Researcher: The target is the bacterial tRNA threonylcarbamoyladenosine biosynthesis protein TsaE: MKLKQMLFSSPEQTKNFARKVAALLKPRDIVILRGELGAGKTLFVQGLAEGLGVSDPELVRSPTFTLIHEYQGKLPLFHFDFYRLENVQEALALGLDEYFEGEGVSVIEWGNKFPTVLPERAYVIELKVISEAVREIILSPNIREKLQC

The starting design is a 68-residue minibinder: RRELVIEYQFLLPDGRVVGPFVFRFPRGSGLLRENARRARRFRRFLRRQPRPLTPREFERIFRRFFRR

Computed backbone of the complex, before any changes:
């Protein structure tokens, strides 16, 4: 198995891990967040924002719409949510190349809905609900290597 | 619904918030792609500014670039 599994039992552990991930991120990095509703994806984005030095990360919210939110920390953080997109043409029409090739970091909730719009270099982080209190975190090899897990 | 709704929100370096700005696009129209082009122009403009914009300046300029 090429993916490493980790178990977290609190929101604080999820945010702590997200801060560690943020410390590794550089311009043009892309993080794809997979997971069901309630798995902690927005909480993870809050932790990324904290790790990047965003001054009020609690303003990161669960999507009601397709979100394109920008937060300024040490690097710009571009927050997308593909949940409400219905097809690949809508995803292509967002102009993702501008964000992916720019100077910031992109984080994409539900990014796996349209894999053809995503570069293979993207990091993939999956949040799975194991129980009410427990989440499993699964990492793609490229980010696992950077974290040296 | 037959609309795609996009929300823009900016949290500036000083911690002040600009937005949210909510745009509604009929699905299947070319308006979403046009909106992406406007966003590219806005971001290019921001990169050329010699100093950070105040929230009021940021909002005024954002609205100018995204005028429909």
């Amino acid at each position: 198995m090429k993916l490493k599994q980790m178990l977290f039992s609190s929101p604080e552990q999820t945010k702590n891990f997200a801060r560690k991930v943020a410390a590794l991120l550089k311009p043009r990095d892309i993080v794809i967040l997979r997971g069901e509703l309630g798995a902690g994806k927005t909480l993870f984005v809050q932790g990324l924002a904290e790790g990047l030095g965003v001054s009020d990360p609690e303003l990161v919210r669960s999507p009601t719409f397709t979100l394109i939110h920008e937060y300024q920390g040490k690097l710009p953080l571009f927050h997308f949510d593909f949940y409400r997109l219905e097809n690949v043409q809508e995803a292509l029409a967002l102009g993702l190349d501008e964000y992916f090739e720019g100077e910031g970091v992109s984080v994409i909730e539900w990014g796996n809905k349209f894999p053809t719009v995503l570069p293979e270099r993207a990091y993939v982080i999956e949040l799975k609900v194991i129980s009410e209190a427990v989440r499993e975190i699964i990492l793609s090899p490229n980010i696992r290597e950077k974290l040296q897990c | 619904r037959r609309e795609l709704v996009i929300e823009y929100q900016f949290l500036l370096p000083d911690g002040r918030v600009v937005g949210p700005f909510v745009f509604r696009f009929p699905r299947g129209s070319g308006l979403l792609r046009e909106n992406a082009r406007r966003a590219r122009r806005f971001r290019r403009f921001l990169r050329r500014q010699p100093r950070p914009l105040t929230p009021r300046e940021f909002e005024r300029i954002f609205r100018r670039f995204f005028r429909r």

Where do they meet?

Modeller: The binder's first strand pairs, backbone to backbone, with target T66, I68, E70 and Q72. At one end, binder L4 rests on target L85 and E90, and binder R27 forms salt bridges with target E86 and E90. The binder's first helix covers a surface that mixes hydrophobic L94, F78 and Y99 with acidic E70 and E98. Every structure and binding outcome here comes from computation, not experiment.

Researcher: Is it fair to say that E7Y with Y8R outperforms the starting design?

Modeller: No, it is predicted to underperform, so the start remains the working design. In the first strand, binder E7 hydrogen-bonds to target H69, and binder Y8 lies against target I68. The variant has no reliable pose, so what replaces those contacts is unclear.

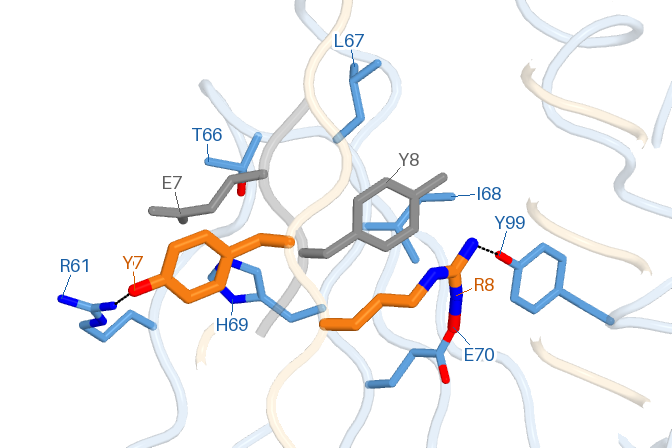
E7Y and Y8R near target I68, H69 and E70, with old side chains gray, new ones orange and target residues blue. Dashes in these pictures mark polar contacts in a single prediction; the text counts only contacts that most of the models share.

Researcher: Would the binder bind better or worse after E7Q, G15S and R43K?

Modeller: Neither, it should be similar, and they are not kept. Binder Q7 retains the backbone pairing but loses target H69, while S15, in the binder's second strand, trades target S55 for D56. On the helix, K43 loses target F78 but preserves the salt bridge to E70, suggesting that either positive side chain can serve.

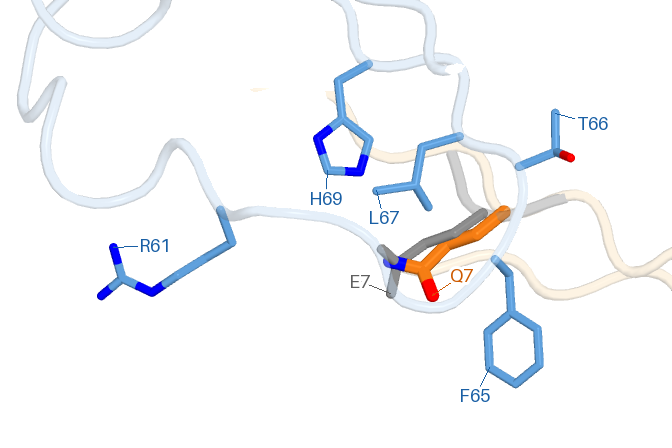
E7Q beside target T66, L67 and H69.

Researcher: Would you expect L4E, I6A and R43L to destabilise the complex?

Modeller: Yes, the predicted loss is large, and the binder cannot be placed with confidence. L4E puts an acid where leucine met target L85 and the acidic E90, and R43L removes the charge that paired with target E70. Either could hurt. Binder I6 only grazed the target, though trimming it might affect the binder's fold.

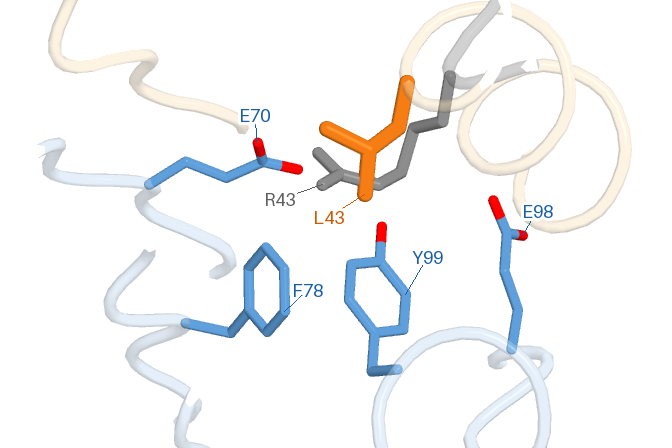
R43L laid onto the earlier pose, near target E70, F78 and Y99.

Researcher: What happens to affinity with L4H, E7D and R40K?

Modeller: Predicted affinity falls. Histidine is more polar than the leucine against target L85, aspartate has less reach toward target H69, and lysine alters the helix's contact with target E98. Without a dependable pose, these remain possible causes only.

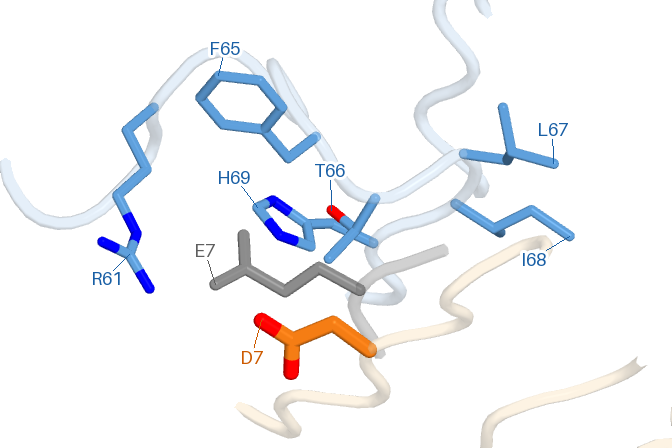
E7D near target L67, I68 and H69.

Researcher: Choose one label for L4W with Y8R: beneficial, detrimental or neutral.

Modeller: Strongly beneficial in the predictions, and this becomes the working design. Binder W4 spreads its broad ring over target L67, R84 and L85. Binder R8 gives up tyrosine's contact with target I68 for a salt bridge to E70 and a hydrogen bond to Y99. The pose shifts, adding a backbone bond from binder E7 to target E70. Both substitutions look suited to their surroundings, but their contributions cannot be separated, and Y8R fared worse when paired with E7Y.

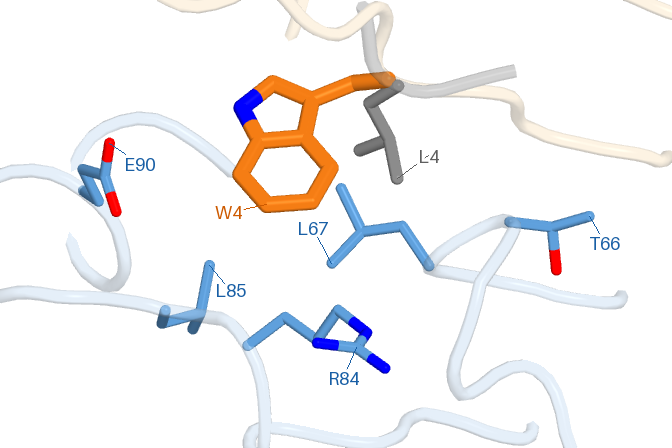
L4W near target L67, R84 and L85, with the old binder laid onto the new pose.

Researcher: Does A36V with R43L outperform that working design?

Modeller: No, it is predicted to do far worse, and its placement is uncertain. On the helix, A36 sits against target E98 and Y99, where branched valine may not fit. R43L again removes a salt bridge to target E70.

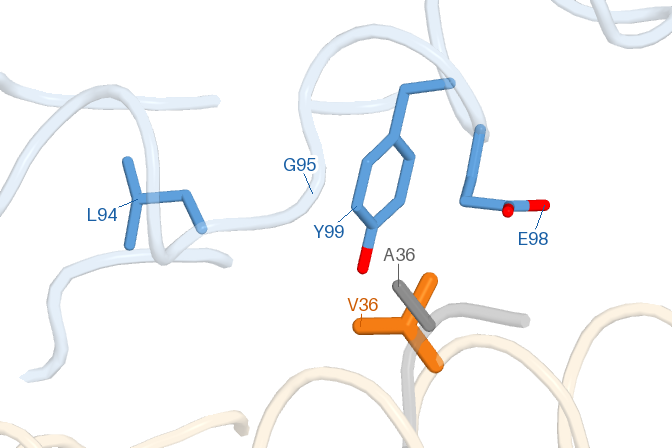
A36V beside target E98 and Y99.

Researcher: Is binding better or worse after W4L, R8F and E59R?

Modeller: Much worse, as modelled. The pose shifts, with binder L4 back on target L85 and E90, and binder F8 on target I68. This resembles the start, so losing the tryptophan's packing and the arginine's polar bonds is a likely explanation. Position 59, in the binder's second helix, has no lasting target contact either way.

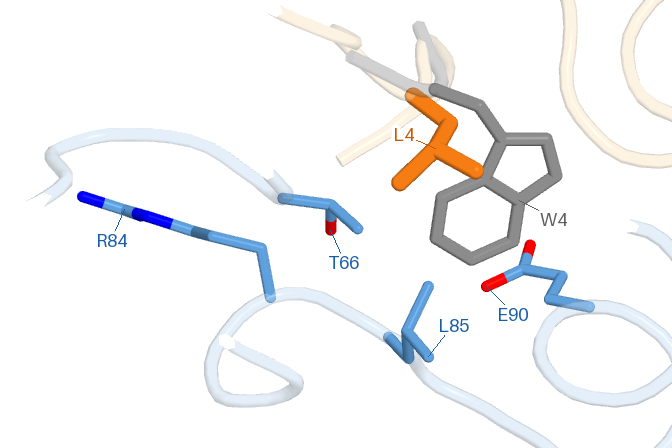
W4L near target R84, L85 and E90, with the old binder laid onto the new pose.

Researcher: Would R8F with Q9E destabilise the complex?

Modeller: Yes, it is expected to be greatly destabilised, and no clear pose emerges. Phenylalanine cannot reproduce the arginine's bonds to target E70 and Y99. Binder Q9 lay along target E70, Y71 and Q72, so glutamate there might add repulsion from E70.

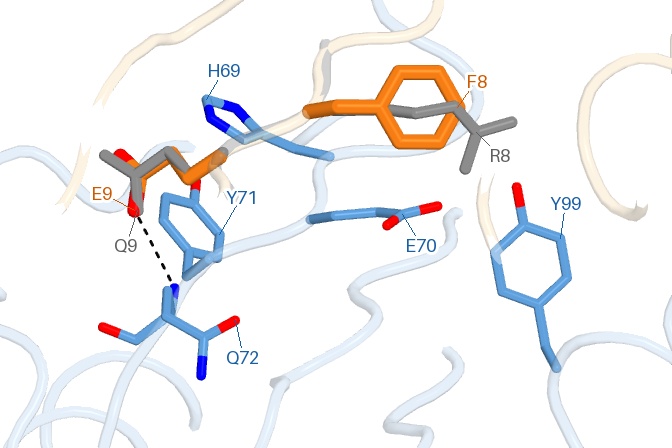
Q9E and R8F near target E70, Q72 and Y99.

Researcher: How does affinity respond to L32Y with R47K?

Modeller: Computed affinity falls sharply. Yet on the binder's helix, Y32 still touches target L94, and K47 keeps the salt bridge to target E103, losing only the packing against it. The contacts do not explain so large a drop.

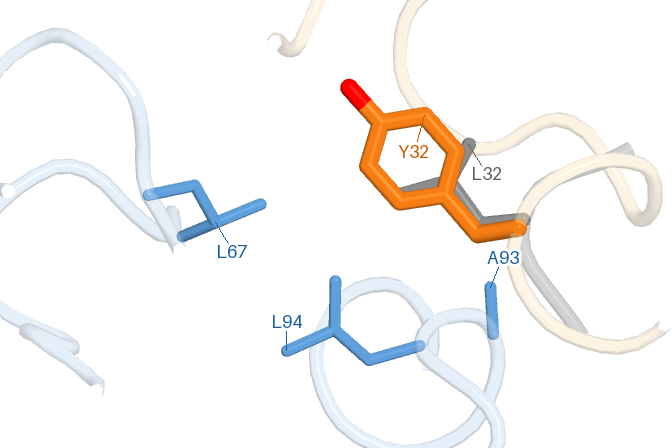
L32Y beside target L67, A93 and L94.

Researcher: Are W4L, L11H and R27Y together beneficial, detrimental or neutral?

Modeller: Very detrimental, by prediction. Binder L4 loses target R84 and L85, and Y27, in the binder's loop, cannot form arginine's salt bridges with target E86 and E90. Binder H11 moves from target Q72 to L59 and Y71, and the strand loses backbone bonds to target T66 and E70. Binder R2 picks up target E86, apparently without making up the difference.

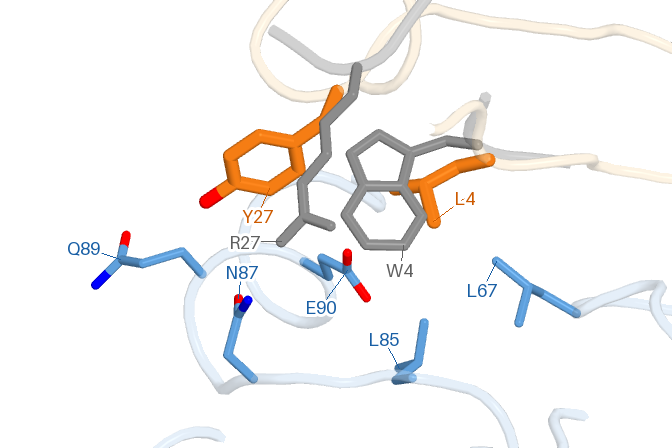
R27Y and W4L near target L67, L85 and E90, with the old binder laid onto the new pose.

Researcher: Does R27Y with R33H outperform the working design?

Modeller: No, it is predicted to underperform. Binder Y27 only brushes target R84 and E90. On the helix, H33 touches target G95 and E98 but lacks arginine's salt bridge to D97. Poorer charge pairing with this acidic surface is a plausible cause, although binder R2 again finds target E86.

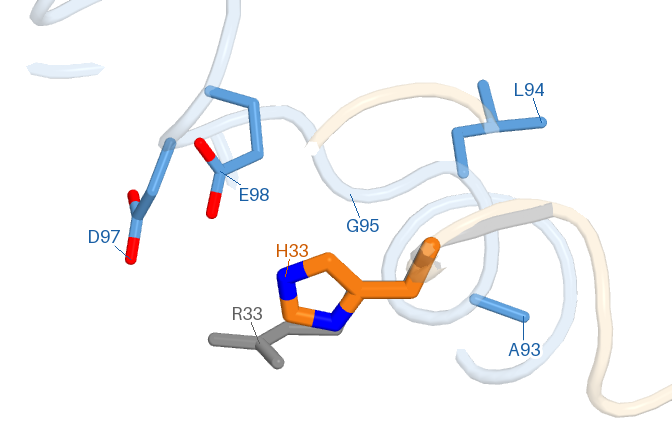
R33H near target G95, D97 and E98.

Researcher: Would the binder bind better or worse after E7Y and F10L?

Modeller: Better, according to the prediction, and both enter the working design. Binder Y7 gives up a salt bridge to target R61 but lies against T66 as well as H69, with its backbone bonds intact. Binder position 10 makes little contact before or after, so the added packing is the more visible explanation, though it is not isolated. E7Y also appeared in a losing design that lacked W4, which suggests that context matters.

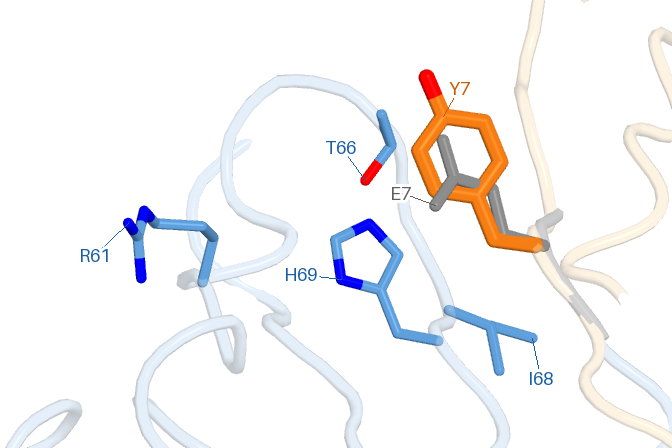
E7Y among target R61, T66 and H69.

Researcher: Would you expect Y7A, Q9K and A36T to destabilise the complex?

Modeller: Yes, severely in the predictions, which leave the pose unresolved. Y7A removes the ring against target T66 and H69, Q9K replaces an amide near target Q72, and A36T may crowd target E98 and Y99. Any of these could contribute.

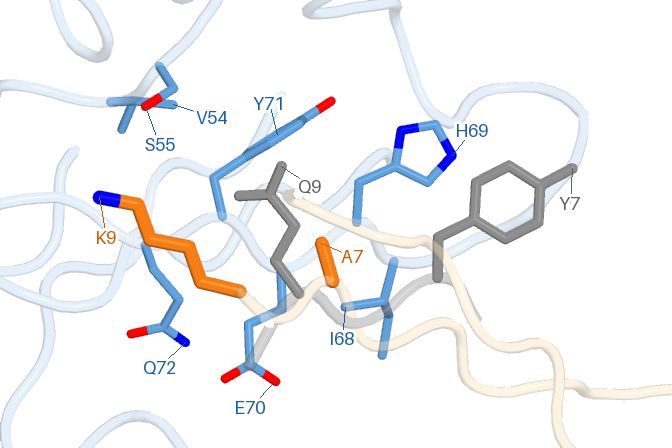
Q9K and Y7A laid onto the earlier pose, near target H69, Y71 and Q72.

Researcher: What happens to affinity when L11E and R33A are introduced?

Modeller: Predicted affinity holds steady, and the working design is unchanged. Binder E11 still touches target Q72. Binder A33 keeps a backbone bond to target A93 but loses L92, G95 and the salt bridge to D97. A new bridge from binder R37 to target E98 may compensate, so R33 seems dispensable here.

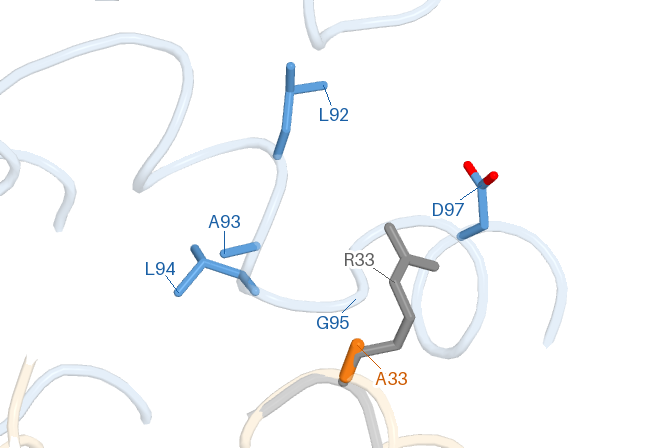
R33A near target A93, G95 and D97.

Researcher: Which label fits R8W, R33L and A36G: beneficial, detrimental or neutral?

Modeller: Detrimental, with a large predicted loss and no trustworthy pose. R8W removes a salt bridge to target E70. A36G removes the methyl group against target E98 and Y99 and may loosen the helix. Losing binder R33 was tolerated before, though leucine need not behave like alanine.

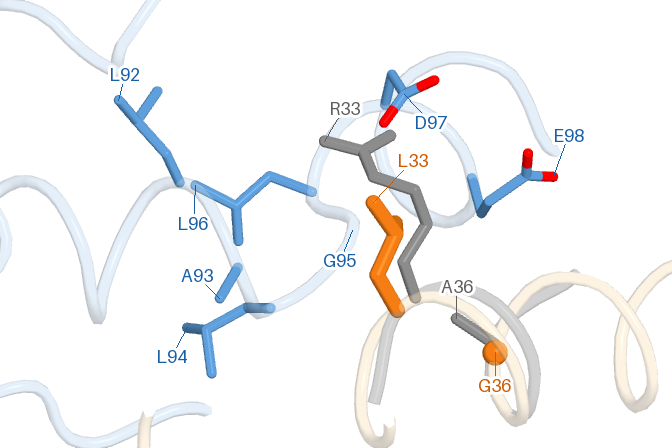
R33L and A36G laid onto the earlier pose, near target G95, D97 and E98.

Researcher: Is it fair to say that L32Y with R40K outperforms the working design?

Modeller: No, its modelled binding is far weaker. Binder Y32 adds target A93 to L67 and L94, while binder K40 keeps the salt bridge to target E98 but loses E101. Binder R8 also loses its hydrogen bond to target Y99. Both designs with Y32 fare badly, so the larger ring may disturb how the helix sits, but each also swaps an arginine for lysine.

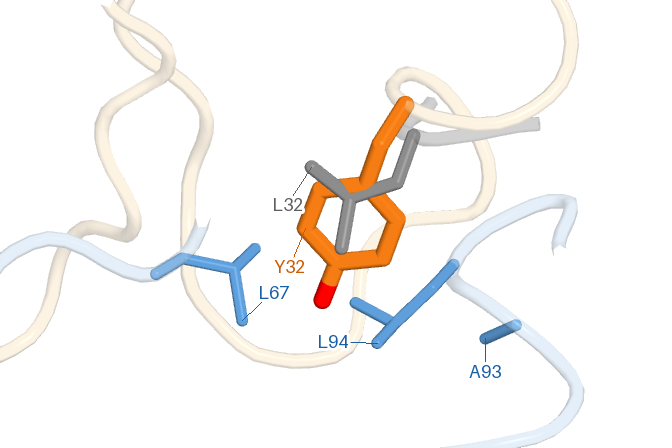
L32Y near target L67, A93 and L94.

Researcher: Is binding better or worse after R1M, Y7F and R40M?

Modeller: Better, as computed, and all three join the working design. Binder M40 gives up the salt bridge to target E98 and lies against F78, E98 and Y99, where a flexible, nonpolar chain plausibly suits the aromatic rings. Binder F7 keeps the tyrosine's contacts, so the hydroxyl looks unnecessary, and binder M1 only skims target F65. M40 changes the contacts most, but the gain belongs to the set.

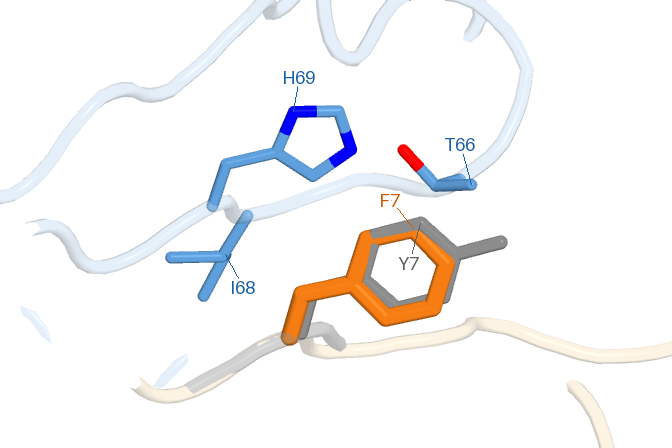
Y7F beside target T66, I68 and H69.

Researcher: Would A36M with R37Q destabilise the complex?

Modeller: Yes, a large destabilisation is predicted, with no settled pose. Methionine may be too long for the space alanine fills against target E98 and Y99, and R37Q removes a positive charge beside that same glutamate.

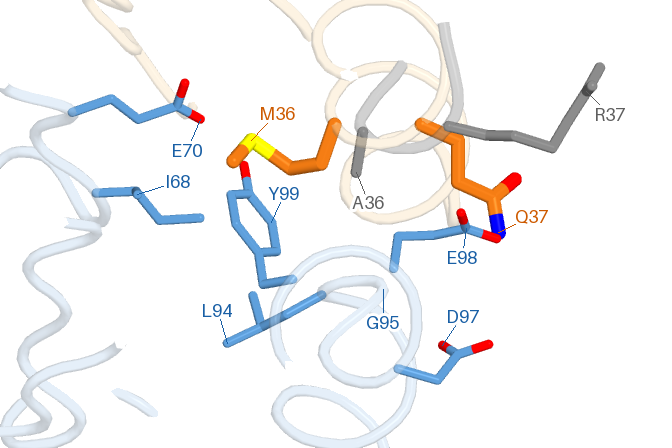
A36M and R37Q laid onto the earlier pose, near target L94, E98 and Y99.

Researcher: Which design comes out best overall?

Modeller: The one carrying R1M, L4W, E7F, Y8R, F10L and R40M relative to the start. It is predicted to bind far better, with a confidently modelled interface: MREWVIFRQLLLPDGRVVGPFVFRFPRGSGLLRENARRAMRFRRFLRRQPRPLTPREFERIFRRFFRR

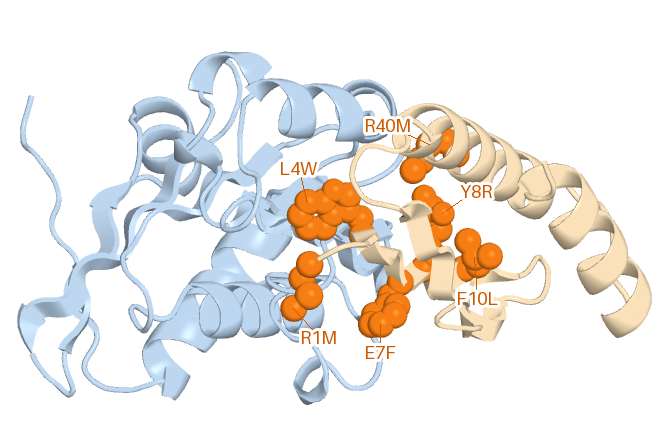
The final complex, with the target pale blue, the binder pale orange and side chains that differ from the start as orange spheres.

Researcher: What does this target want from a binder?

Modeller: The predictions favor a strand paired along target T66 to Q72. On that strand, they favor tryptophan at 4 against target L67, R84 and L85, an aromatic ring at 7 against target T66 and H69, arginine at 8 for target E70 and Y99, and glutamine retained at 9. On the binder's helix, they favor leucine at 32 against target L94, alanine at 36 against target E98 and Y99, and methionine at 40 reaching target F78. Positive side chains at binder 27, 43 and 47 meet the target's acids: E86 and E90, E70, and E103, respectively. Binder positions 11 and 33 appear more forgiving.

Because substitutions always came in groups, these preferences are inferences. With that limit, the predictions argue against shrinking binder W4, replacing R8 with an aromatic residue, removing the charge at 27 or 43, putting tyrosine at 32, or making A36 either larger or smaller.